The target was an Rrf2 family protein from Gammaproteobacteria.

Target sequence: MVDYRFSTSLHIMLALAYMSHRDPERLVSSSELASSTKSNPTMIRQLLVPLNEAGLIKTYRGKSGGVTLAKEAKDVSLKQIYEASFSSKLMLSRGMGNEDCPIGSNIHCVFDNVLGGMEDVLMTHLEGQNLAELLKSFIK

Starting binder sequence: GLSEDEDDDVTIFAVFMLDAISFFREEVLREGIDSAKESSRLLASYFSEAIDFFNIYKAIRKAQ

Modelled complex:
Amino acid sequence: MVDYRFSTSLHIMLALAYMSHRDPERLVSSSELASSTKSNPTMIRQLLVPLNEAGLIKTYRGKSGGVTLAKEAKDVSLKQIYEASFSSKLMLSRGMGNEDCPIGSNIHCVFDNVLGGMEDVLMTHLEGQNLAELLKSFIK
Amino acid sequence: GLSEDEDDDVTIFAVFMLDAISFFREEVLREGIDSAKESSRLLASYFSEAIDFFNIYKAIRKAQ
């Protein structure tokens, strides 16, 4: 059962971009993000960690604390959100799988090559898009 | 224009498909799956689920 980390992280980022556009100094709580994304606060908090580690969001403590974008929406690519959503071990493995399989190849190597081709096509489509452009497309 | 709605659909499709592919890769890595039959079955199941969510999302957008 897929956990939809990327699509949920993208929804979080869109919500932050929308709220920042309306009120640039606003900080958004994980509860507000859970309401906006129709998710639970625990899942939201778990997804915020890798987004913060990737430098895509900032967190602020205190009674007026919350979350905001760390970069302008136009400077956040969909590819960056994808890469933040998954482990660096997975990213290294994927890169190796786009090469010739080593001698004595196993099923993992074959699947990795096939999926690598699919990922490349899908990522090429996303690489030219940023969060600001996507937000405009959904708000209309 | 007309391509904007289609471009948005392709973007959302790509997001759901990348979710399914990346989750599959993590599961194979974590669980040590090394059977072509099991890998194919899991991947087909994850793609089917992702496509269902894409179609639901598309239907919700169209209803707005």

All structures and outcomes described here were predicted by computation, and none was measured in the laboratory.

The first variant carried the binder replacements T11I and A36L. In the starting design, the initial reference, T11 on the first helix hydrogen-bonded to target H125 and Q129, and A36 on the second touched target I107. Introducing the pair gave a steep decline in predicted binding. L36 additionally reached target F111, but I11 merely rested against Q129. The lost hydrogen bonds were a likely cost, although neither replacement was tried alone.

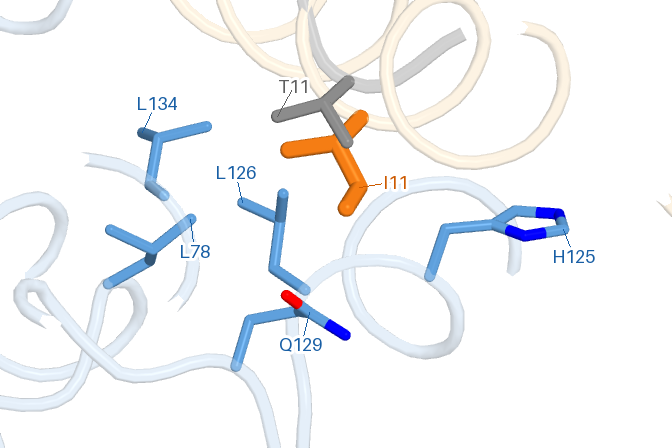
T11I beside target H125 and Q129, with the old side chain gray, the new one orange and target residues blue. Only one of the repeated predictions is pictured each time, with dashes for its possible hydrogen bonds; some don't hold up in repeat predictions, and the text doesn't count them.

E49R and R61Y altered the second helix. E49 had hydrogen-bonded to target Y4 and the V2 backbone, while R61 only grazed target S137 and F138. Upon these replacements, the complex was predicted to form less readily. R49 kept just a contact with V2, and Y61 remained peripheral, suggesting that the target's N-terminus was better served by a hydrogen-bond acceptor.

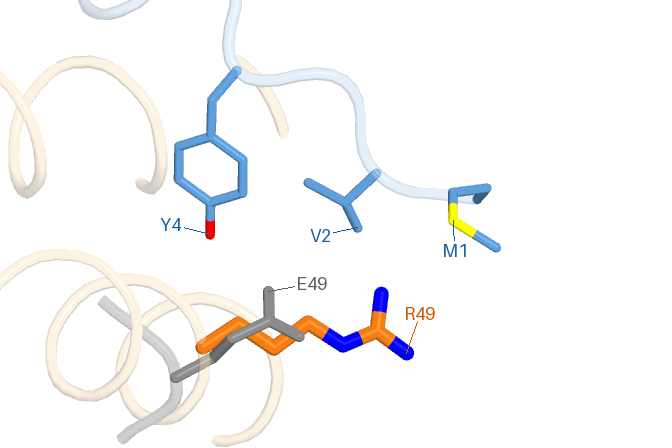
E49R near target M1, V2 and Y4.

T11N revisited the partner of target H125 and Q129, while F23I removed a ring lying against target M1, V2 and D3. With both, the modelled association seemed to deteriorate. N11 retained both hydrogen bonds, and I23 met target V2, Y4 and F86. Packing on target L122 and M118 diminished elsewhere, perhaps because the binder sat differently.

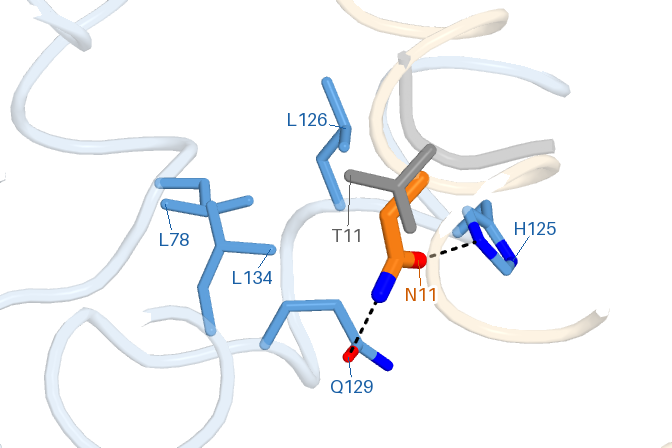
T11N with target H125, L126 and Q129.

L18P was paired with L29M. L18 had nestled among target F6, Y82, E119, L122 and M123, whereas L29 scarcely reached target K89. Introducing them brought a sharp fall in predicted binding, and the binder could not be placed reliably. Proline, which lacks a backbone amide hydrogen, probably disrupted the first helix.

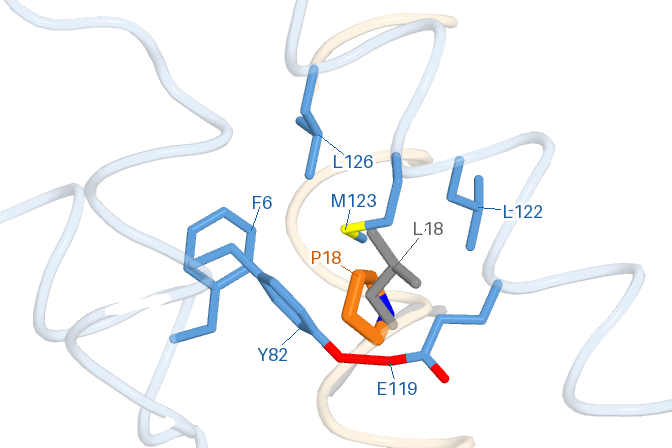
L18P amid target F6, Y82 and L122.

S22H and F23S changed adjacent positions. S22 had hydrogen-bonded to target Y82 and touched F86, and F23 had covered the target's first three residues. Upon this change, the modelled complex formed more readily, and the variant became the reference. H22 kept the bond and packed against both aromatic rings, while S23 bonded to the target D3 backbone. Either the added packing or the new polar contact could have helped.

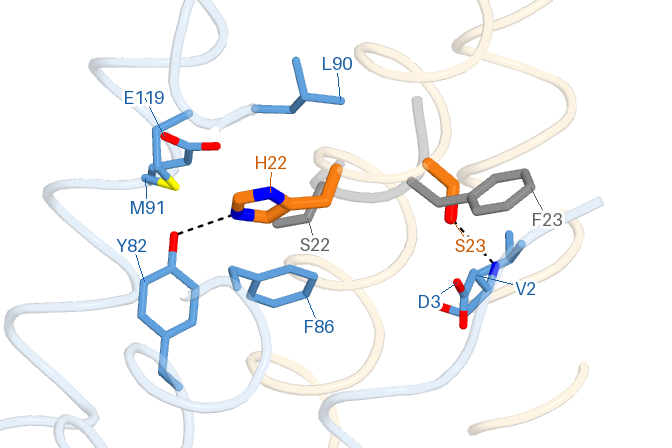
S22H and F23S beside target V2, D3, Y82 and F86.

V15K and L18Y replaced a valine touching target F6, S7 and L10 and the leucine lodged beside target Y82 and L122. With these, the predicted association deteriorated severely, leaving no dependable binding geometry. This largely nonpolar surface may have been unable to accept a buried charge, a bulky phenol, or both.

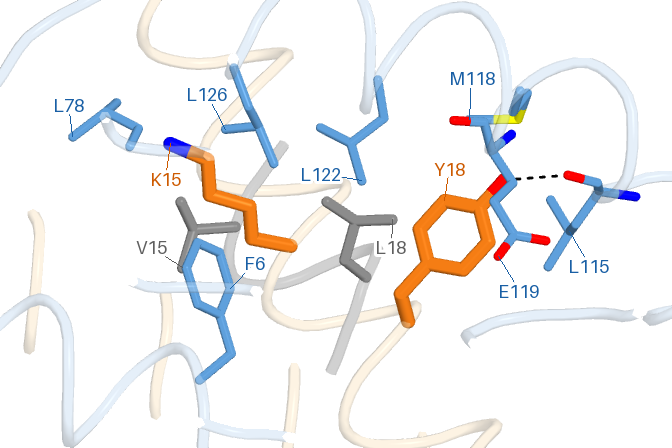
L18Y and V15K near target F6, E119 and L122.

D19Y came with F53M. D19 had hydrogen-bonded to the backbone of target F6 and S7 and to the S7 hydroxyl, and F53 had leaned on target Y4. Their introduction produced a large decline in computed binding, and the arrangement of the complex became uncertain. A carboxylate suits the exposed amides at the start of a target helix, a role tyrosine probably could not fill.

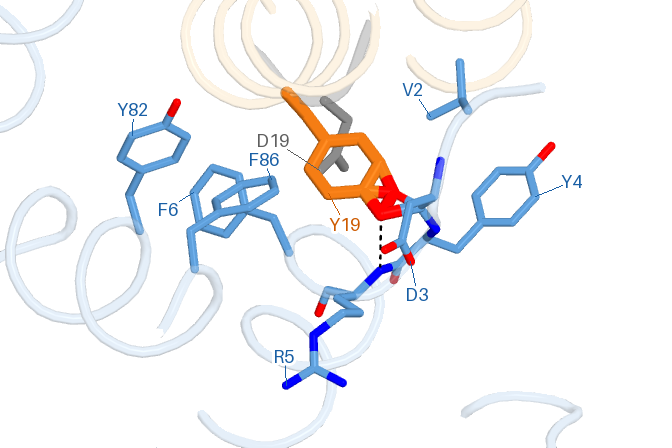
D19Y facing target Y4, R5 and F6.

L18F and R25N altered the leucine against target F6 and L122 and an arginine salt-bridged to target D112 and E119. Upon their replacement, the complex was expected to form far less readily. No trustworthy structure emerged, but crowding by the rigid ring and loss of charge pairing were both plausible causes.

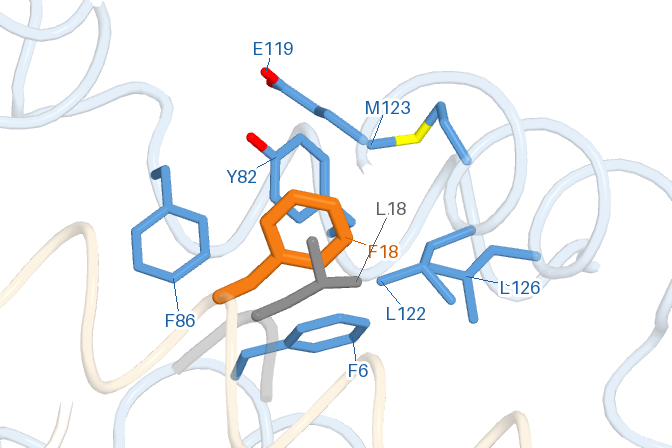
L18F among target F6, Y82 and L122.

T11S and V15N lay a helical turn apart, where threonine had contacted target H125, L126 and Q129, and valine target F6, S7 and L10. With the two, the modelled association seemed much poorer. S11 kept its hydrogen bonds but lost its packing, and N15 added bonds to S7. Polar contacts apparently could not make up for the missing methyl groups.

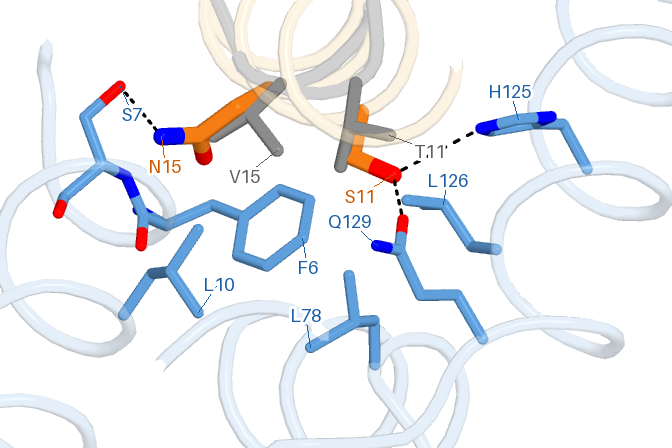
T11S and V15N with target F6, S7, H125 and Q129.

I12V shortened a side chain resting on target L134, and M17Q changed one that brushed target L122. Introducing both lowered predicted binding. V12 had no persistent partner and Q17 stayed marginal, so the loss of a small hydrophobic contact may have mattered.

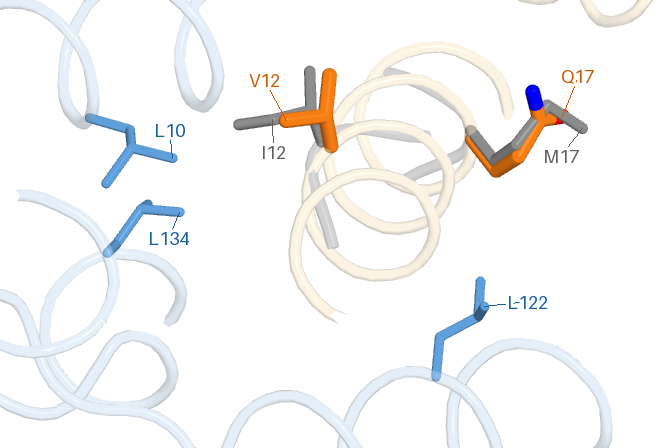
I12V and M17Q near target L10, L122 and L134.

G32T changed a loop residue without a lasting target contact, and A36G removed the methyl group touching target I107. Upon these replacements, the modelled complex formed about as readily, and the reference was retained. T32 found no steady partner and G36 only skimmed target I107 and F111, suggesting that the methyl contributed little.

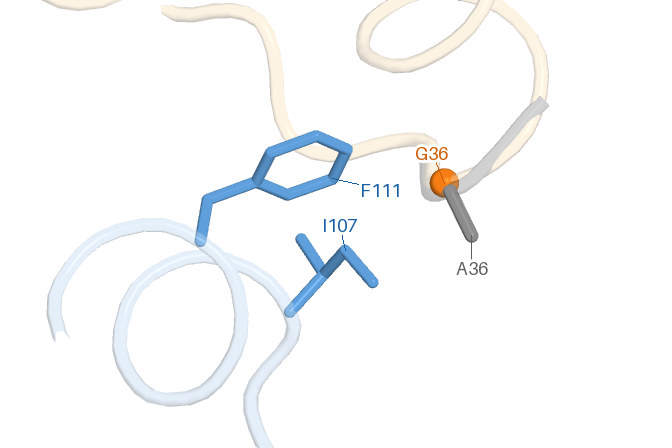
A36G opposite target I107 and F111.

D8A was combined with S39M. D8 had touched target L134 and hydrogen-bonded to S137, while S39 had met target F111. With this pair, the predicted association improved, and the variant became the reference. A8 made little contact, but M39 spread across target I107, H108 and F111, and binder R61 gained contact with target F138. Fuller coverage of a nonpolar patch by flexible methionine was a likely explanation, though its effect was not isolated.

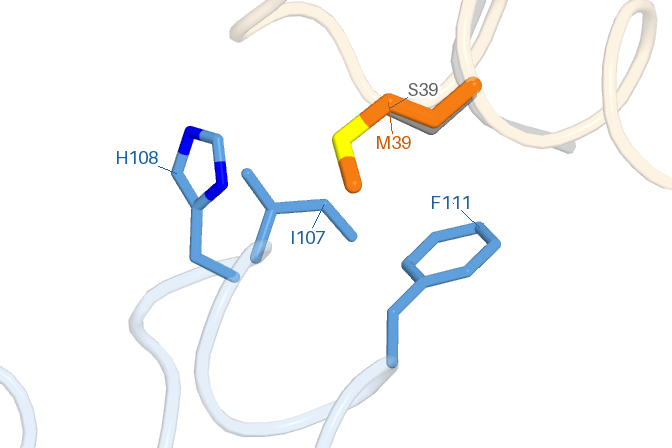
S39M beside target I107, H108 and F111.

D7R reversed a charge on the fringe of target H125 and Q129, and F16L replaced a ring touching target Y4 and S7. Introducing them gave an improvement in computed binding, and both passed into the reference. R7 remained peripheral, and L16 kept only the Y4 contact, so the contacts offered no clear explanation.

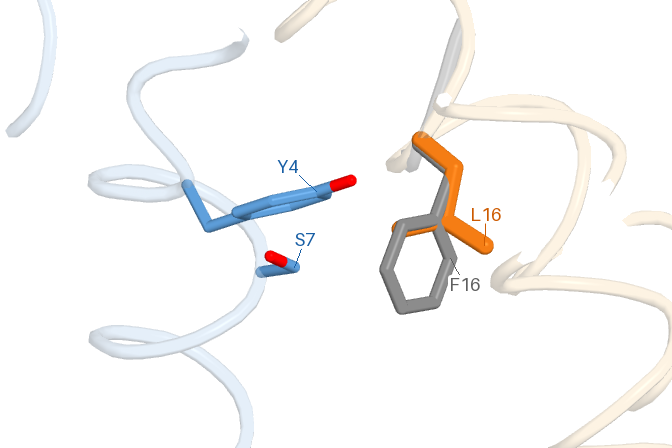
F16L next to target Y4 and S7.

V15L enlarged the valine against target F6, S7 and L10, while D19N neutralized the aspartate bonded to target F6 and S7. Upon these replacements, the complex was predicted to form far less readily. L15 touched target F6 and L126, and N19 made none of the former hydrogen bonds. The site appeared to discriminate finely by size, charge or both.

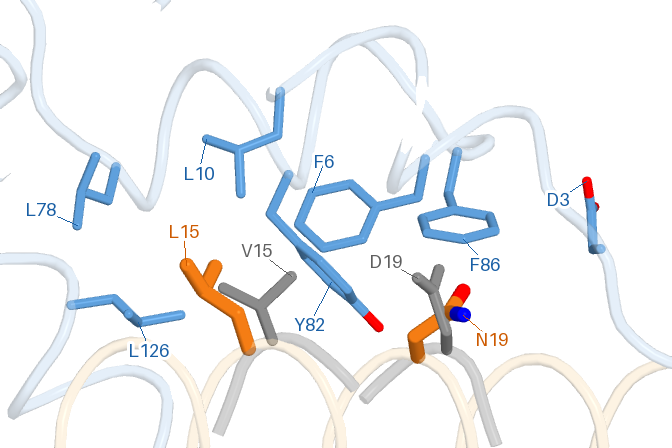
D19N and V15L near target F6, L10 and L126.

E4F and D34S changed a glutamate lying on target K136 and S137 and a loop aspartate at the edge of target I107 and H108. With both, the modelled association seemed to hold, and the reference stood. F4 added target E133 and S34 stayed marginal, while binder H22 lost hold of target Y82. The gains and losses may have been small or offsetting.

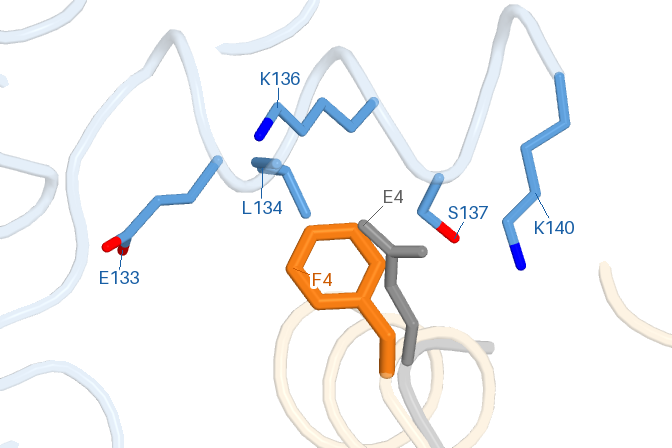
E4F alongside target E133, K136 and S137.

E4D shortened the same glutamate, and R25S removed the arginine paired with target D112 and E119. Introducing these gave no appreciable shift in predicted binding, and neither was kept. The D4 backbone bonded to target S137, S25 touched target L92, and binder H22 gained a bond to E119. The salt bridges thus appeared dispensable here, which pointed to L18F as the likelier burden in its earlier pairing with R25N.

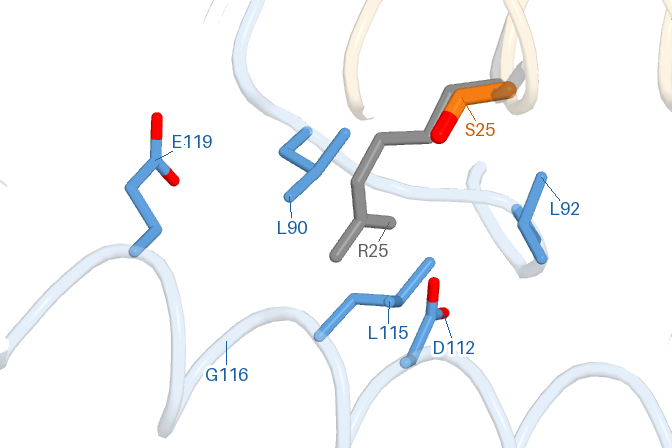
R25S with target L92, D112 and E119.

I21W was joined by S23I. I21 had packed against target L115, M118 and E119, and S23 had bonded to the target D3 backbone. With these replacements, the computed association seemed to weaken. W21 reached target L90, M91 and L92 and bonded to E119, but I23 lacked the backbone bond, and binder H22 parted from target Y82. The larger side chains may have bought contact at the expense of fit.

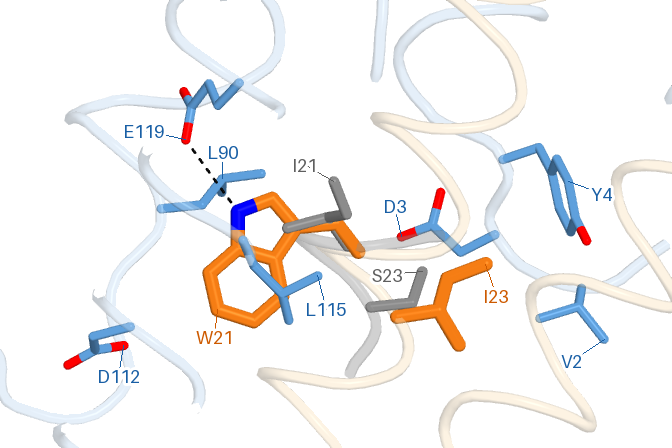
I21W and S23I among target D3, L90, L115 and E119.

The best design overall carried D7R, D8A, F16L, S22H, F23S and S39M, and was predicted to bind far better than the start.

Final binder sequence: GLSEDERADVTIFAVLMLDAIHSFREEVLREGIDSAKEMSRLLASYFSEAIDFFNIYKAIRKAQ

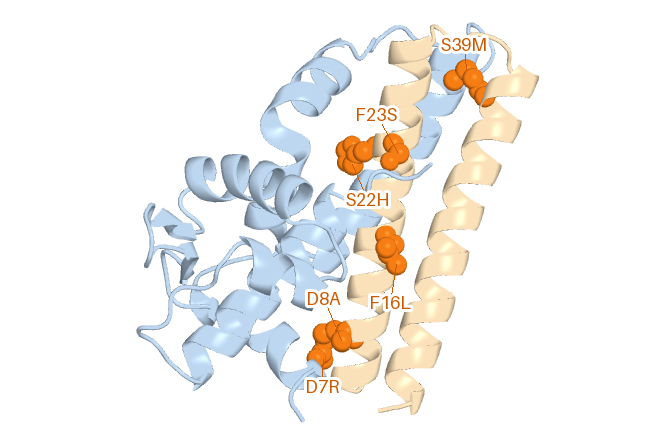
The final complex, with the target pale blue, the binder pale orange and side chains differing from the start as orange spheres.

The predictions favored a binder whose first helix carried the core of the interface: threonine at 11 for target H125 and Q129, aliphatic residues of matched size at 12, 15 and 18, and aspartate at 19 for the backbone of target F6 and S7. Beside this core, they preferred histidine at 22 against target Y82 and F86, together with a small hydrogen-bonding residue at 23. On the second helix, they favored methionine at 39 over target I107, H108 and F111, and glutamate at 49 for the target's N-terminus. Binder positions 4, 32 and 34 tolerated the replacements tried, as did 25 with serine.

Because replacements came in pairs, each single-residue preference remained an inference. Within that limit, the predictions argued against proline or aromatic rings at 18, polar or larger residues at 15, isoleucine at 23, and removal of the carboxylate at 19 or of either the hydroxyl or the methyl group at 11.